The surface that the binder covered was a largely helical stretch of an OmpH family outer membrane protein from Hymenobacteraceae. It ran from a leucine among charged and polar side chains, past a phenylalanine and a short loop, to a tyrosine and nearby lysines. The binder was a 68-residue miniprotein that met it with two helices. Every structure and outcome here came from computation, with no assay behind it.

The target sequence was: MLLLSLFLVSNLSQAQTPITQVHKAADKLTREMVSVLQLNEADAVQLYKYNRERFTKLATLQQQAAQLTQRQEDLKRSQLEQEYHERIFRILNAQQYVQYKRFKESRREFTQPTQVMASLGR

The starting binder was: MSEEVRKILEEVKAKTDDILDDLYEAAAITRDKDPDGTDEEAVEEFFAIMSMIMKVQNLKLMVIDLLN

Predicted structure:
Amino acid sequence: MLLLSLFLVSNLSQAQTPITQVHKAADKLTREMVSVLQLNEADAVQLYKYNRERFTKLATLQQQAAQLTQRQEDLKRSQLEQEYHERIFRILNAQQYVQYKRFKESRREFTQPTQVMASLGR
Amino acid sequence: MSEEVRKILEEVKAKTDDILDDLYEAAAITRDKDPDGTDEEAVEEFFAIMSMIMKVQNLKLMVIDLLN
Repeated sequence: MLLLSLFLVSNLSQAQTPITQVHKAADKLTREMVSVLQLNEADAVQLYKYNRERFTKLATLQQQAAQLTQRQEDLKRSQLEQEYHERIFRILNAQQYVQYKRFKESRREFTQPTQVMASLGR
Repeated sequence: MSEEVRKILEEVKAKTDDILDDLYEAAAITRDKDPDGTDEEAVEEFFAIMSMIMKVQNLKLMVIDLLN
């Protein structure tokens, strides 16, 4: 029994990116999006949640990347980005969606998410 | 797979992202015009657009599979 417990604890200690740094980066992006998209308070609260969830899932995927094939990693990334995109669509009106499309094109959090997540894990 | 074919498929993947953005914009316009869902034609149009979004996302995943 003790050997199995020690084995499990050892495996759990391999997380490398502090969750506080992940949330801080997500919150910074959210503040910029709230300003650009002119979100009301209720939508801003939802966006804080969605960006924290996206960044956390990206960080988890990066941690697991050495144990995944390129195919598995690309599929998992596409799925989480689709989930995020659908959540964003639900809170934006048509005019805000146009601004979101433009905002994404200039932001490396959307164009180069793997590089952004790597920089957080220094 | 040849490098020329790979390059074309990478471009197809990028185009599916553009198509998805346009379809989501169209869906948002349709929803904004009938937010209460009282116009049966607008409701049918909205769900047709959402169905197209699902199909384009599936195409994107098929391209990812073939590239890897």

Each candidate was compared with the parent sequence, the best design up to that point. All mutations were in the binder, and every residue named below with a number of 70 or higher belongs to the target.

The first candidate carried p.Ile64Leu, and predicted affinity fell sharply. Ile64, on the second helix, had rested against the target's Asp74 and Leu75; with leucine, no reliable complex emerged. The side chains are isomers, so the position of the branch probably mattered more than hydrophobicity alone.

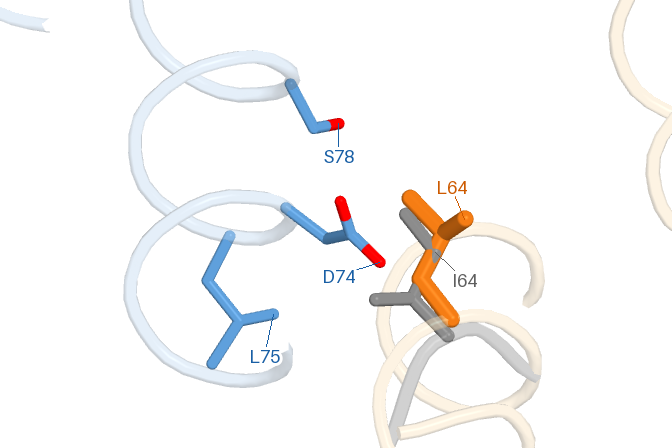
p.Ile64Leu is overlaid on the parent pose near Asp74, Leu75 and Ser78, with the old side chain gray, the new one orange and target residues blue. In every panel, a dashed line is a polar contact in that particular model; the text follows the consensus of the predictions, so the two can differ.

The mutation p.Tyr24Glu was predicted to be severely damaging. Tyr24, on the first helix, had lain against the target's Phe89 and Tyr97, and the variant could not be placed with confidence. A charged carboxylate was presumably a poor substitute for a ring among aromatic neighbours.

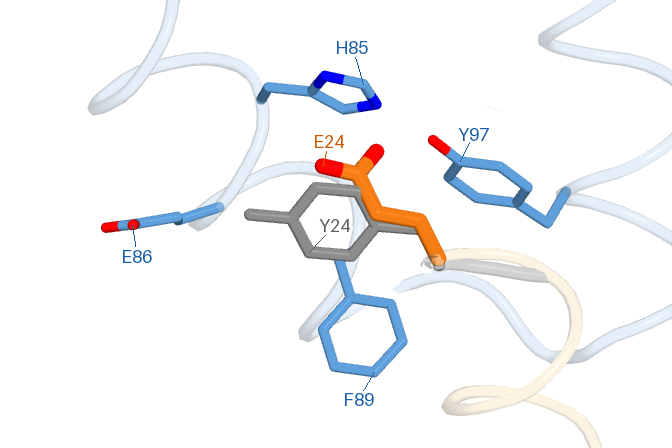
p.Tyr24Glu is overlaid on the parent pose near His85, Glu86, Phe89 and Tyr97.

With p.Glu45Leu, predicted affinity rose, and this candidate became the parent sequence. Neither side chain at this second-helix position touched the target consistently, so contacts did not explain the gain. An effect on the binder's own fold was one possibility.

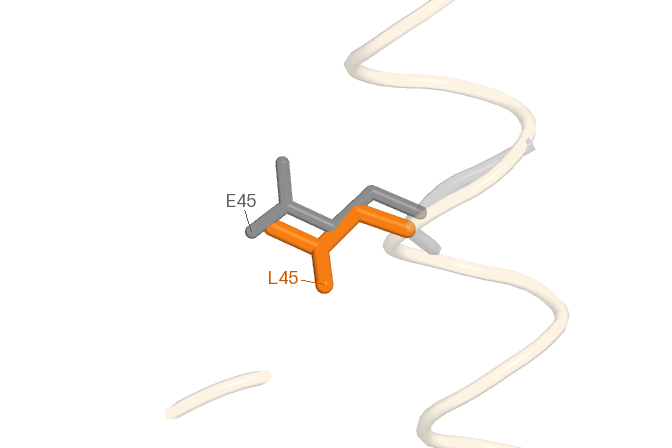
p.Glu45Leu is shown with no target residue close enough to draw.

Combining p.Leu20Tyr, p.Ala28Glu and p.Leu61Met had a strongly negative predicted effect. In the parent, Leu20 had grazed the target's Gln82, Ala28 had fitted against Phe89 and Ala94, and Leu61 had met Leu75. The variant had no dependable pose. Glutamate may have crowded the nonpolar site of Ala28, but blame could not be assigned to one mutation.

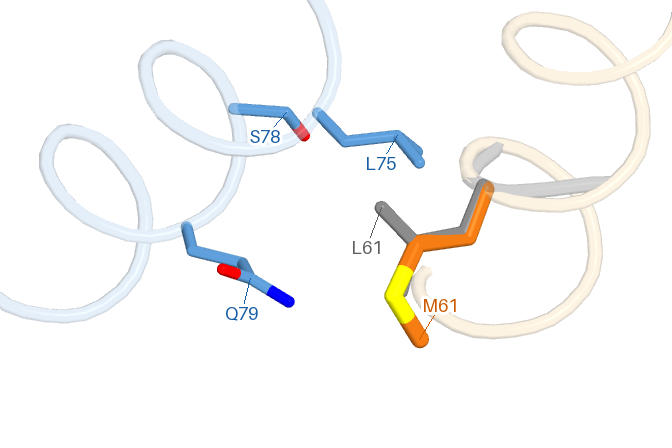
p.Leu61Met is overlaid on the parent pose near Leu75, Ser78 and Gln79.

Together, p.Asp22Tyr, p.Ala27Tyr and p.Lys60Arg were predicted to diminish binding greatly. Asp22 had formed a salt bridge with the target's Lys101, Ala27 had sat against Phe89, and Lys60 had only brushed Ser78. No convincing complex remained. The lost charge and the added bulk beside Phe89 were both plausible causes.

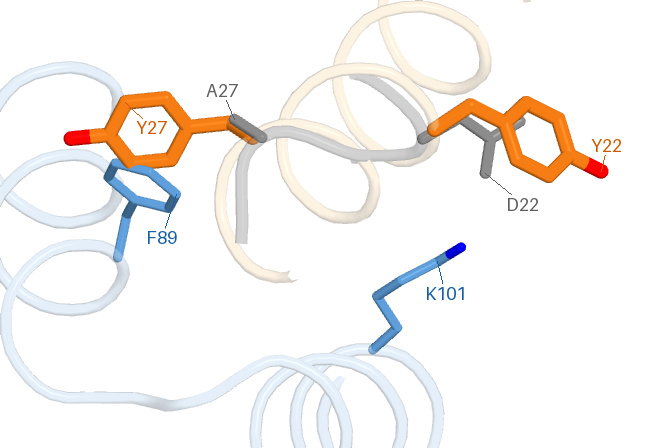
p.Ala27Tyr and p.Asp22Tyr are overlaid on the parent pose near Phe89 and Lys101.

The mutation p.Thr30Val was predicted to be tolerated, with no real change, and the parent was kept. It replaced a hydroxyl with a methyl group on the first helix, preserving the shape. Neither residue made lasting contact with the target.

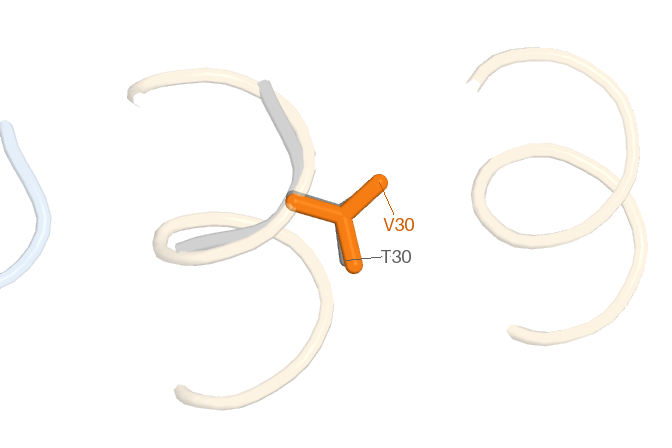
p.Thr30Val is shown with no target residue within drawing range.

For p.Asp22Ala, p.Tyr24Phe and p.Leu45Glu together, predicted affinity fell steeply. Asp22 had paired with the target's Lys101, while Tyr24 had hydrogen-bonded to Gln82 and leaned on Glu86, Phe89 and Tyr97. The candidate removed the carboxylate and hydroxyl that made those polar links and undid the earlier gain at position 45. Its placement was uncertain, and the causes could not be separated.

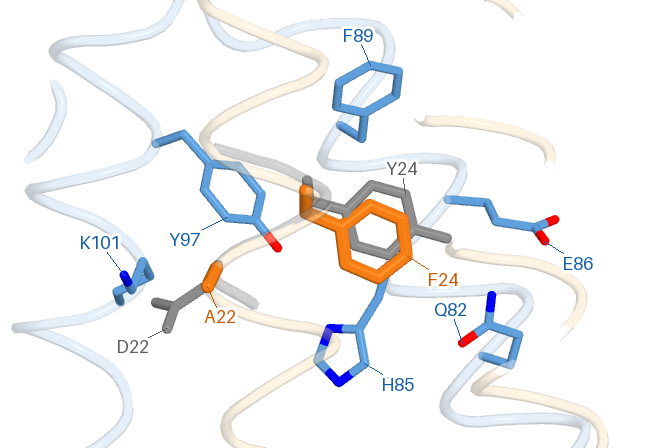
p.Tyr24Phe and p.Asp22Ala are overlaid on the parent pose near Gln82, His85, Glu86, Phe89, Tyr97 and Lys101.

The mutation p.Gln57Lys was predicted to boost binding and was carried forward. Gln57, on the second helix, had hydrogen-bonded to the target's Ser78 and touched Gln82. Lysine stayed against Gln82, added a backbone hydrogen bond with it and reached Glu86 in a salt bridge. That charge pairing apparently outweighed losing the Ser78 bond and the bond from Tyr24 to Gln82.

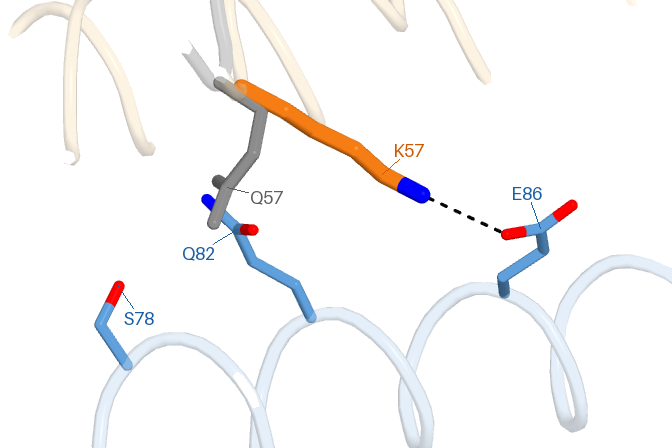
p.Gln57Lys is shown beside Ser78, Gln82 and Glu86.

The set of p.Leu20Lys, p.Thr30Val and p.Lys57Gln was predicted to be advantageous, and it became the parent sequence. Leu20 had made no stable contact, whereas Lys20 hydrogen-bonded to the target's Gln82. Gln57 gave up the Glu86 salt bridge but recovered its Ser78 bond, and Tyr24 again bonded to Gln82. Val30 stayed off the interface.

This design differed from the earlier p.Thr30Val candidate only at position 20. That pointed to Lys20, whose long, flexible side chain could deliver a donor to the target's amide.

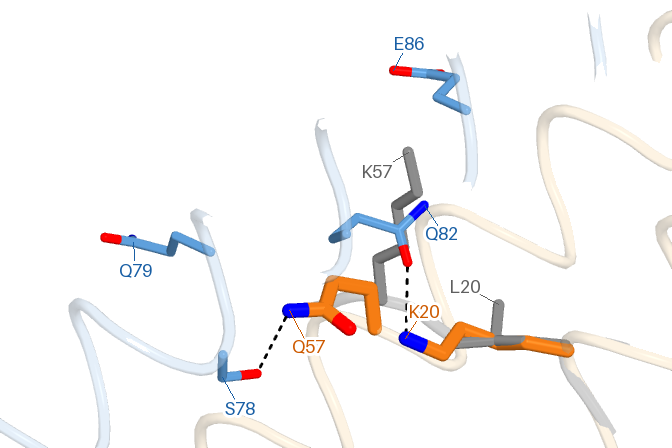
p.Lys57Gln and p.Leu20Lys are shown with Ser78, Gln79, Gln82 and Glu86.

After p.Asn68Ser, predicted affinity held about level, and the parent stayed. Asn68, the binder's C-terminal residue, had touched the target's Gln70 and Arg71 and hydrogen-bonded to Asp74. The shorter serine kept only the Arg71 contact, which suggested that the others contributed little.

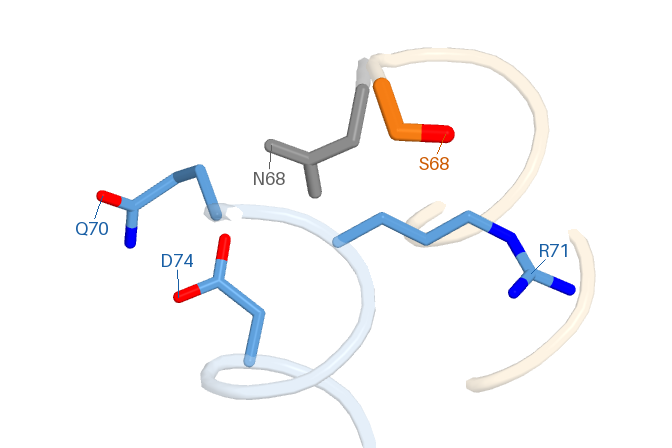
p.Asn68Ser is shown beside Gln70, Arg71 and Asp74.

The predicted effect of p.Lys20His was strongly negative. Lys20 had donated a hydrogen bond to the target's Gln82, and with histidine the binder found no trustworthy position. Histidine is shorter, stiffer and mostly uncharged. Since leucine had supported a complex without that bond, a poorly fitting ring may also have contributed.

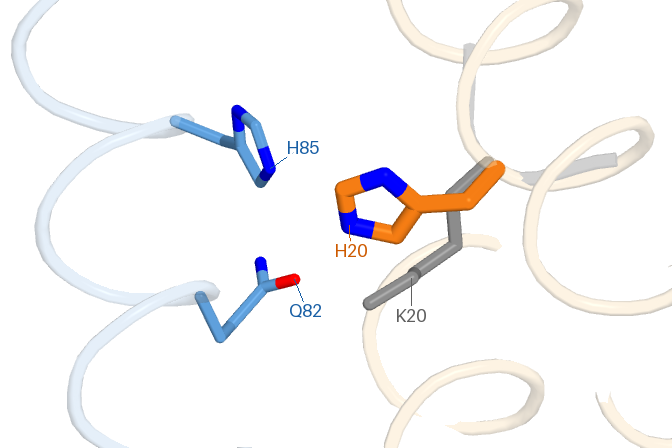
p.Lys20His is overlaid on the parent pose near Gln82 and His85.

On its own, p.Leu61Met was predicted to be tolerated but brought no gain, so it was not kept. Leu61 had rested on the target's Leu75; the flexible, nonpolar methionine did likewise and also reached Gln79. The earlier loss with this mutation therefore probably involved p.Leu20Tyr, p.Ala28Glu or both.

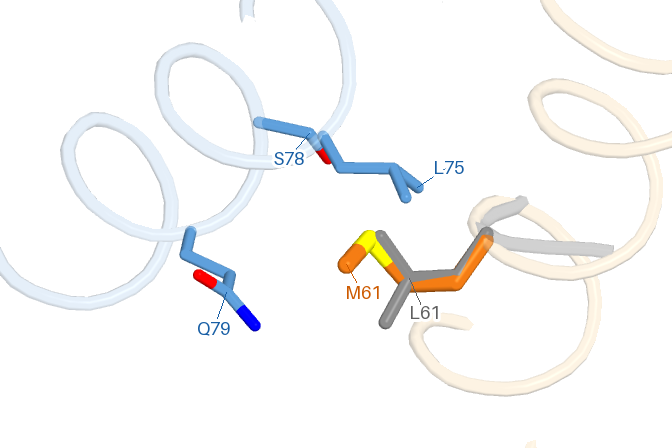
p.Leu61Met is shown beside Leu75, Ser78 and Gln79.

The mutation p.Ile64Trp was predicted to diminish binding severely. Tryptophan kept isoleucine's contacts with the target's Asp74 and Leu75 and added Arg71, while the binder's Glu25 gained Tyr97. However, Leu61 left Leu75, and Asn68 lost Gln70 and its bond to Asp74. The large ring seemed to displace its neighbours. Alongside the leucine result, this suggested a site selective for isoleucine's shape.

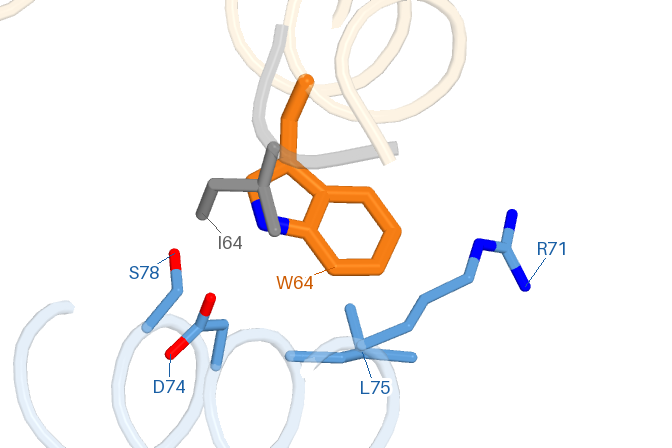
p.Ile64Trp is shown among Arg71, Asp74, Leu75 and Ser78.

Predicted affinity fell a long way with p.Arg31Leu. Arg31, on the first helix, had lain against the target's Phe89 and hydrogen-bonded to the backbone of Phe89 and Leu92, where the helix gave way to the loop. Such helix ends expose carbonyl oxygens that suit arginine's donors. Leucine has no side-chain donor, which probably explained why no credible pose was found.

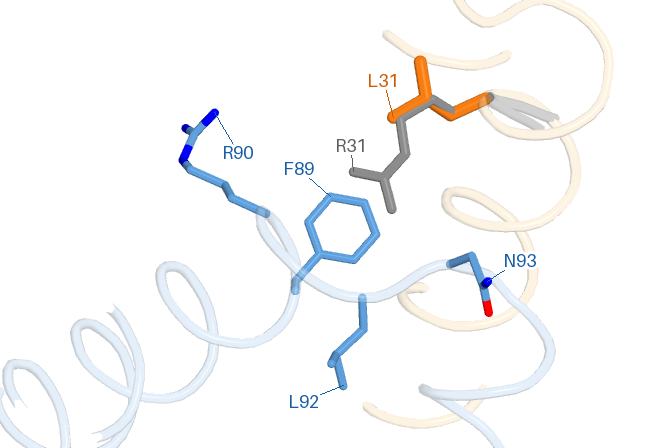
p.Arg31Leu is overlaid on the parent pose near Phe89, Arg90, Leu92 and Asn93.

The mutation p.Glu25Asp was predicted to be highly damaging. Aspartate kept the salt bridge to the target's Lys101 but touched Tyr97 instead of Val98. Nearby on the binder, Asp21 lost its hydrogen bond to Tyr97 and its salt bridge to Lys104, and Asp22 lost Lys101. New contacts from Tyr24 to His85 and from Ala28 to Phe89 did not compensate. Shortening the side chain by one carbon apparently shifted the whole charged network.

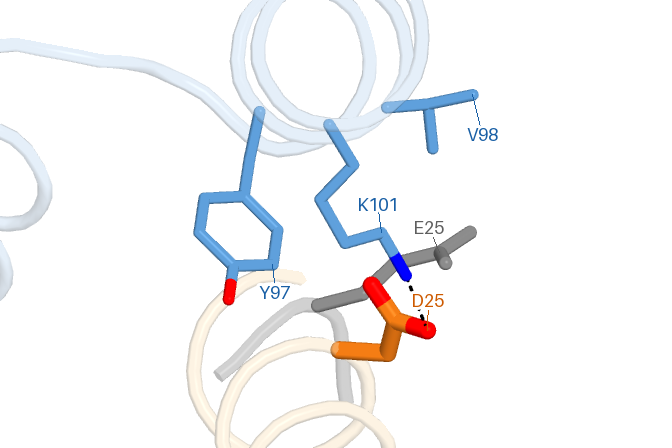
p.Glu25Asp is shown beside Tyr97, Val98 and Lys101.

When p.Ala28Phe, p.Arg31Gln and p.Ile64Leu were combined, predicted affinity fell heavily. Ala28 had fitted against the target's Ala94, Arg31 had held the backbone at Phe89 and Leu92, and Ile64 had covered Asp74 and Leu75. The resulting pose was unreliable. Because p.Ile64Leu had been damaging alone, little could be learned about the bulkier phenylalanine or the shorter glutamine.

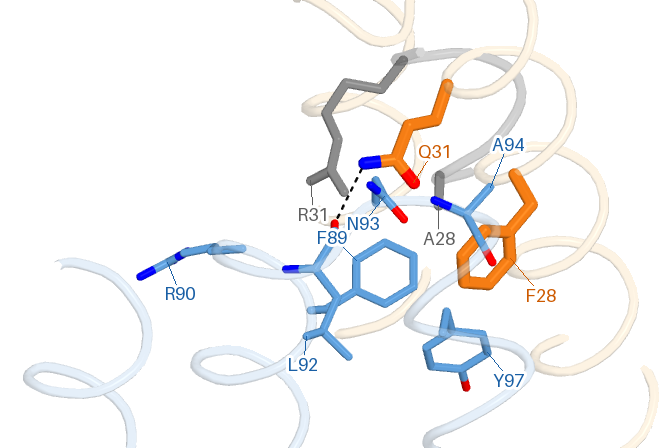
p.Arg31Gln and p.Ala28Phe are shown with Phe89, Arg90, Leu92, Asn93, Ala94 and Tyr97.

A candidate with p.Phe47Leu, p.Met50Asp and p.Met54Lys had a large negative predicted effect. Of these second-helix residues, only Met50 had steadily touched the target, at Phe89. The variant did not settle into a dependable complex. Placing a charge against that aromatic ring was a likely cost, although changes to the binder's fold could not be excluded.

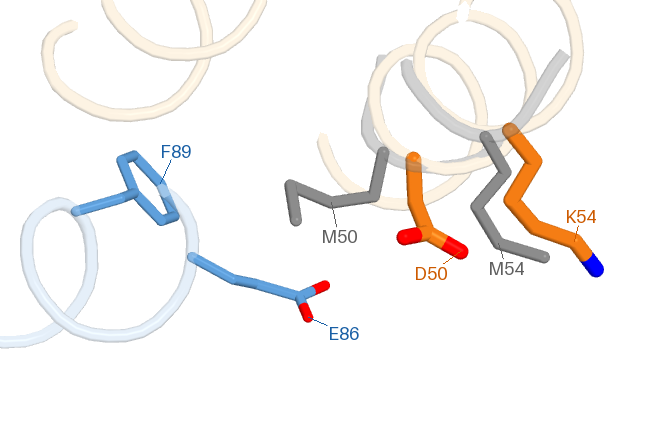
p.Met50Asp and p.Met54Lys are overlaid on the parent pose near Glu86 and Phe89.

For p.Met54Lys alone, the predicted effect was positive, and the candidate became the parent sequence. Neither methionine nor lysine contacted the target consistently, so the interface offered no direct explanation. The result did suggest that the preceding loss involved p.Phe47Leu, p.Met50Asp or both.

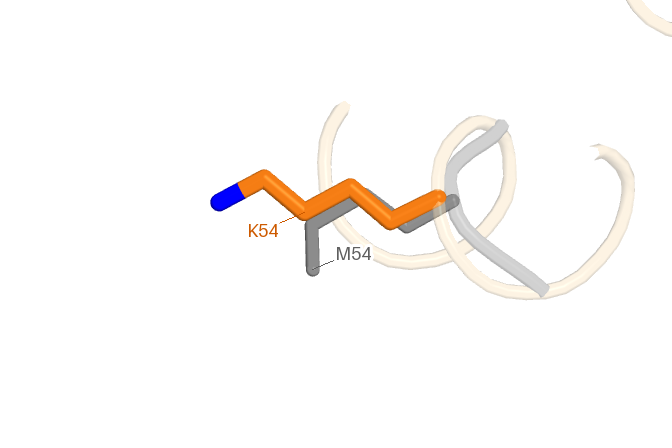
p.Met54Lys is shown with no target residue near enough to draw.

Jointly, p.Arg31Tyr, p.Phe46Asn and p.Leu61Arg were predicted to diminish binding drastically. Arg31 and Phe46 had both pressed on the target's Phe89, with Arg31 also bonding to the backbone, and Leu61 had met Leu75. No pose could be trusted. Losing the arginine and putting polar groups against nonpolar partners could each have contributed.

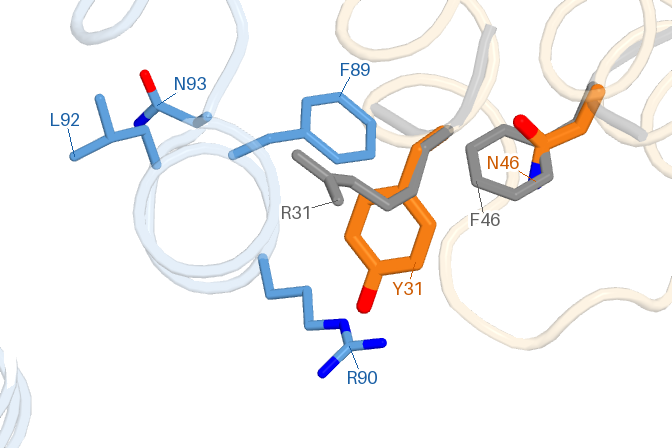
p.Arg31Tyr and p.Phe46Asn are overlaid on the parent pose near Phe89, Arg90, Leu92 and Asn93.

The best design carried p.Leu20Lys, p.Thr30Val, p.Glu45Leu and p.Met54Lys. Its modelled interface was confident, and its predicted affinity was far above that of the starting binder.

Its sequence was: MSEEVRKILEEVKAKTDDIKDDLYEAAAIVRDKDPDGTDEEAVELFFAIMSMIKKVQNLKLMVIDLLN

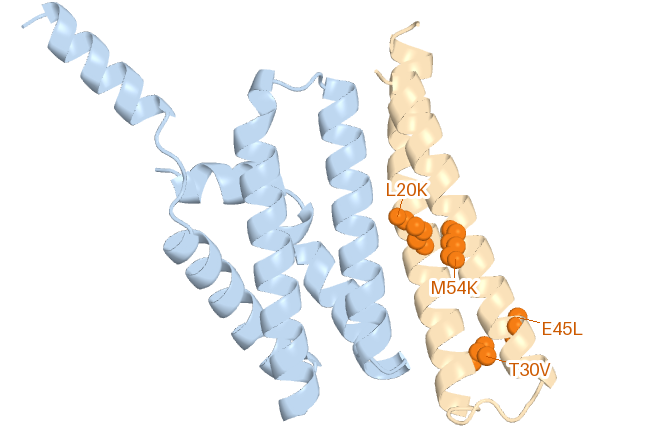
The final complex is shown with the target pale blue, the binder pale orange and side chains that differ from the start as orange spheres.

Overall, the predictions favored a binder that surrounded the target's Phe89 with aromatic and nonpolar side chains, here Tyr24, Ala27, Phe46 and Met50, while Arg31 bonded to the adjacent backbone. Toward the target's Lys101 and Lys104, they favored the acidic group of Asp21, Asp22 and Glu25, with glutamate's full length at position 25. The target's Gln82 suited a long donor such as Lys20, with glutamine or lysine at position 57. Its Leu75 suited isoleucine at position 64 and leucine or methionine at 61. Leu45 and Lys54 were favored without steady contacts, and positions 30 and 68 accepted conservative changes.

The changes to avoid, by these predictions, were glutamate at 24, leucine at 31, histidine at 20, aspartate at 25, and leucine or tryptophan at 64. Enlarging Ala27 or Ala28, removing the charge of Asp22, and making Phe46, Met50 or Leu61 polar also looked risky, though these were tested only in combinations.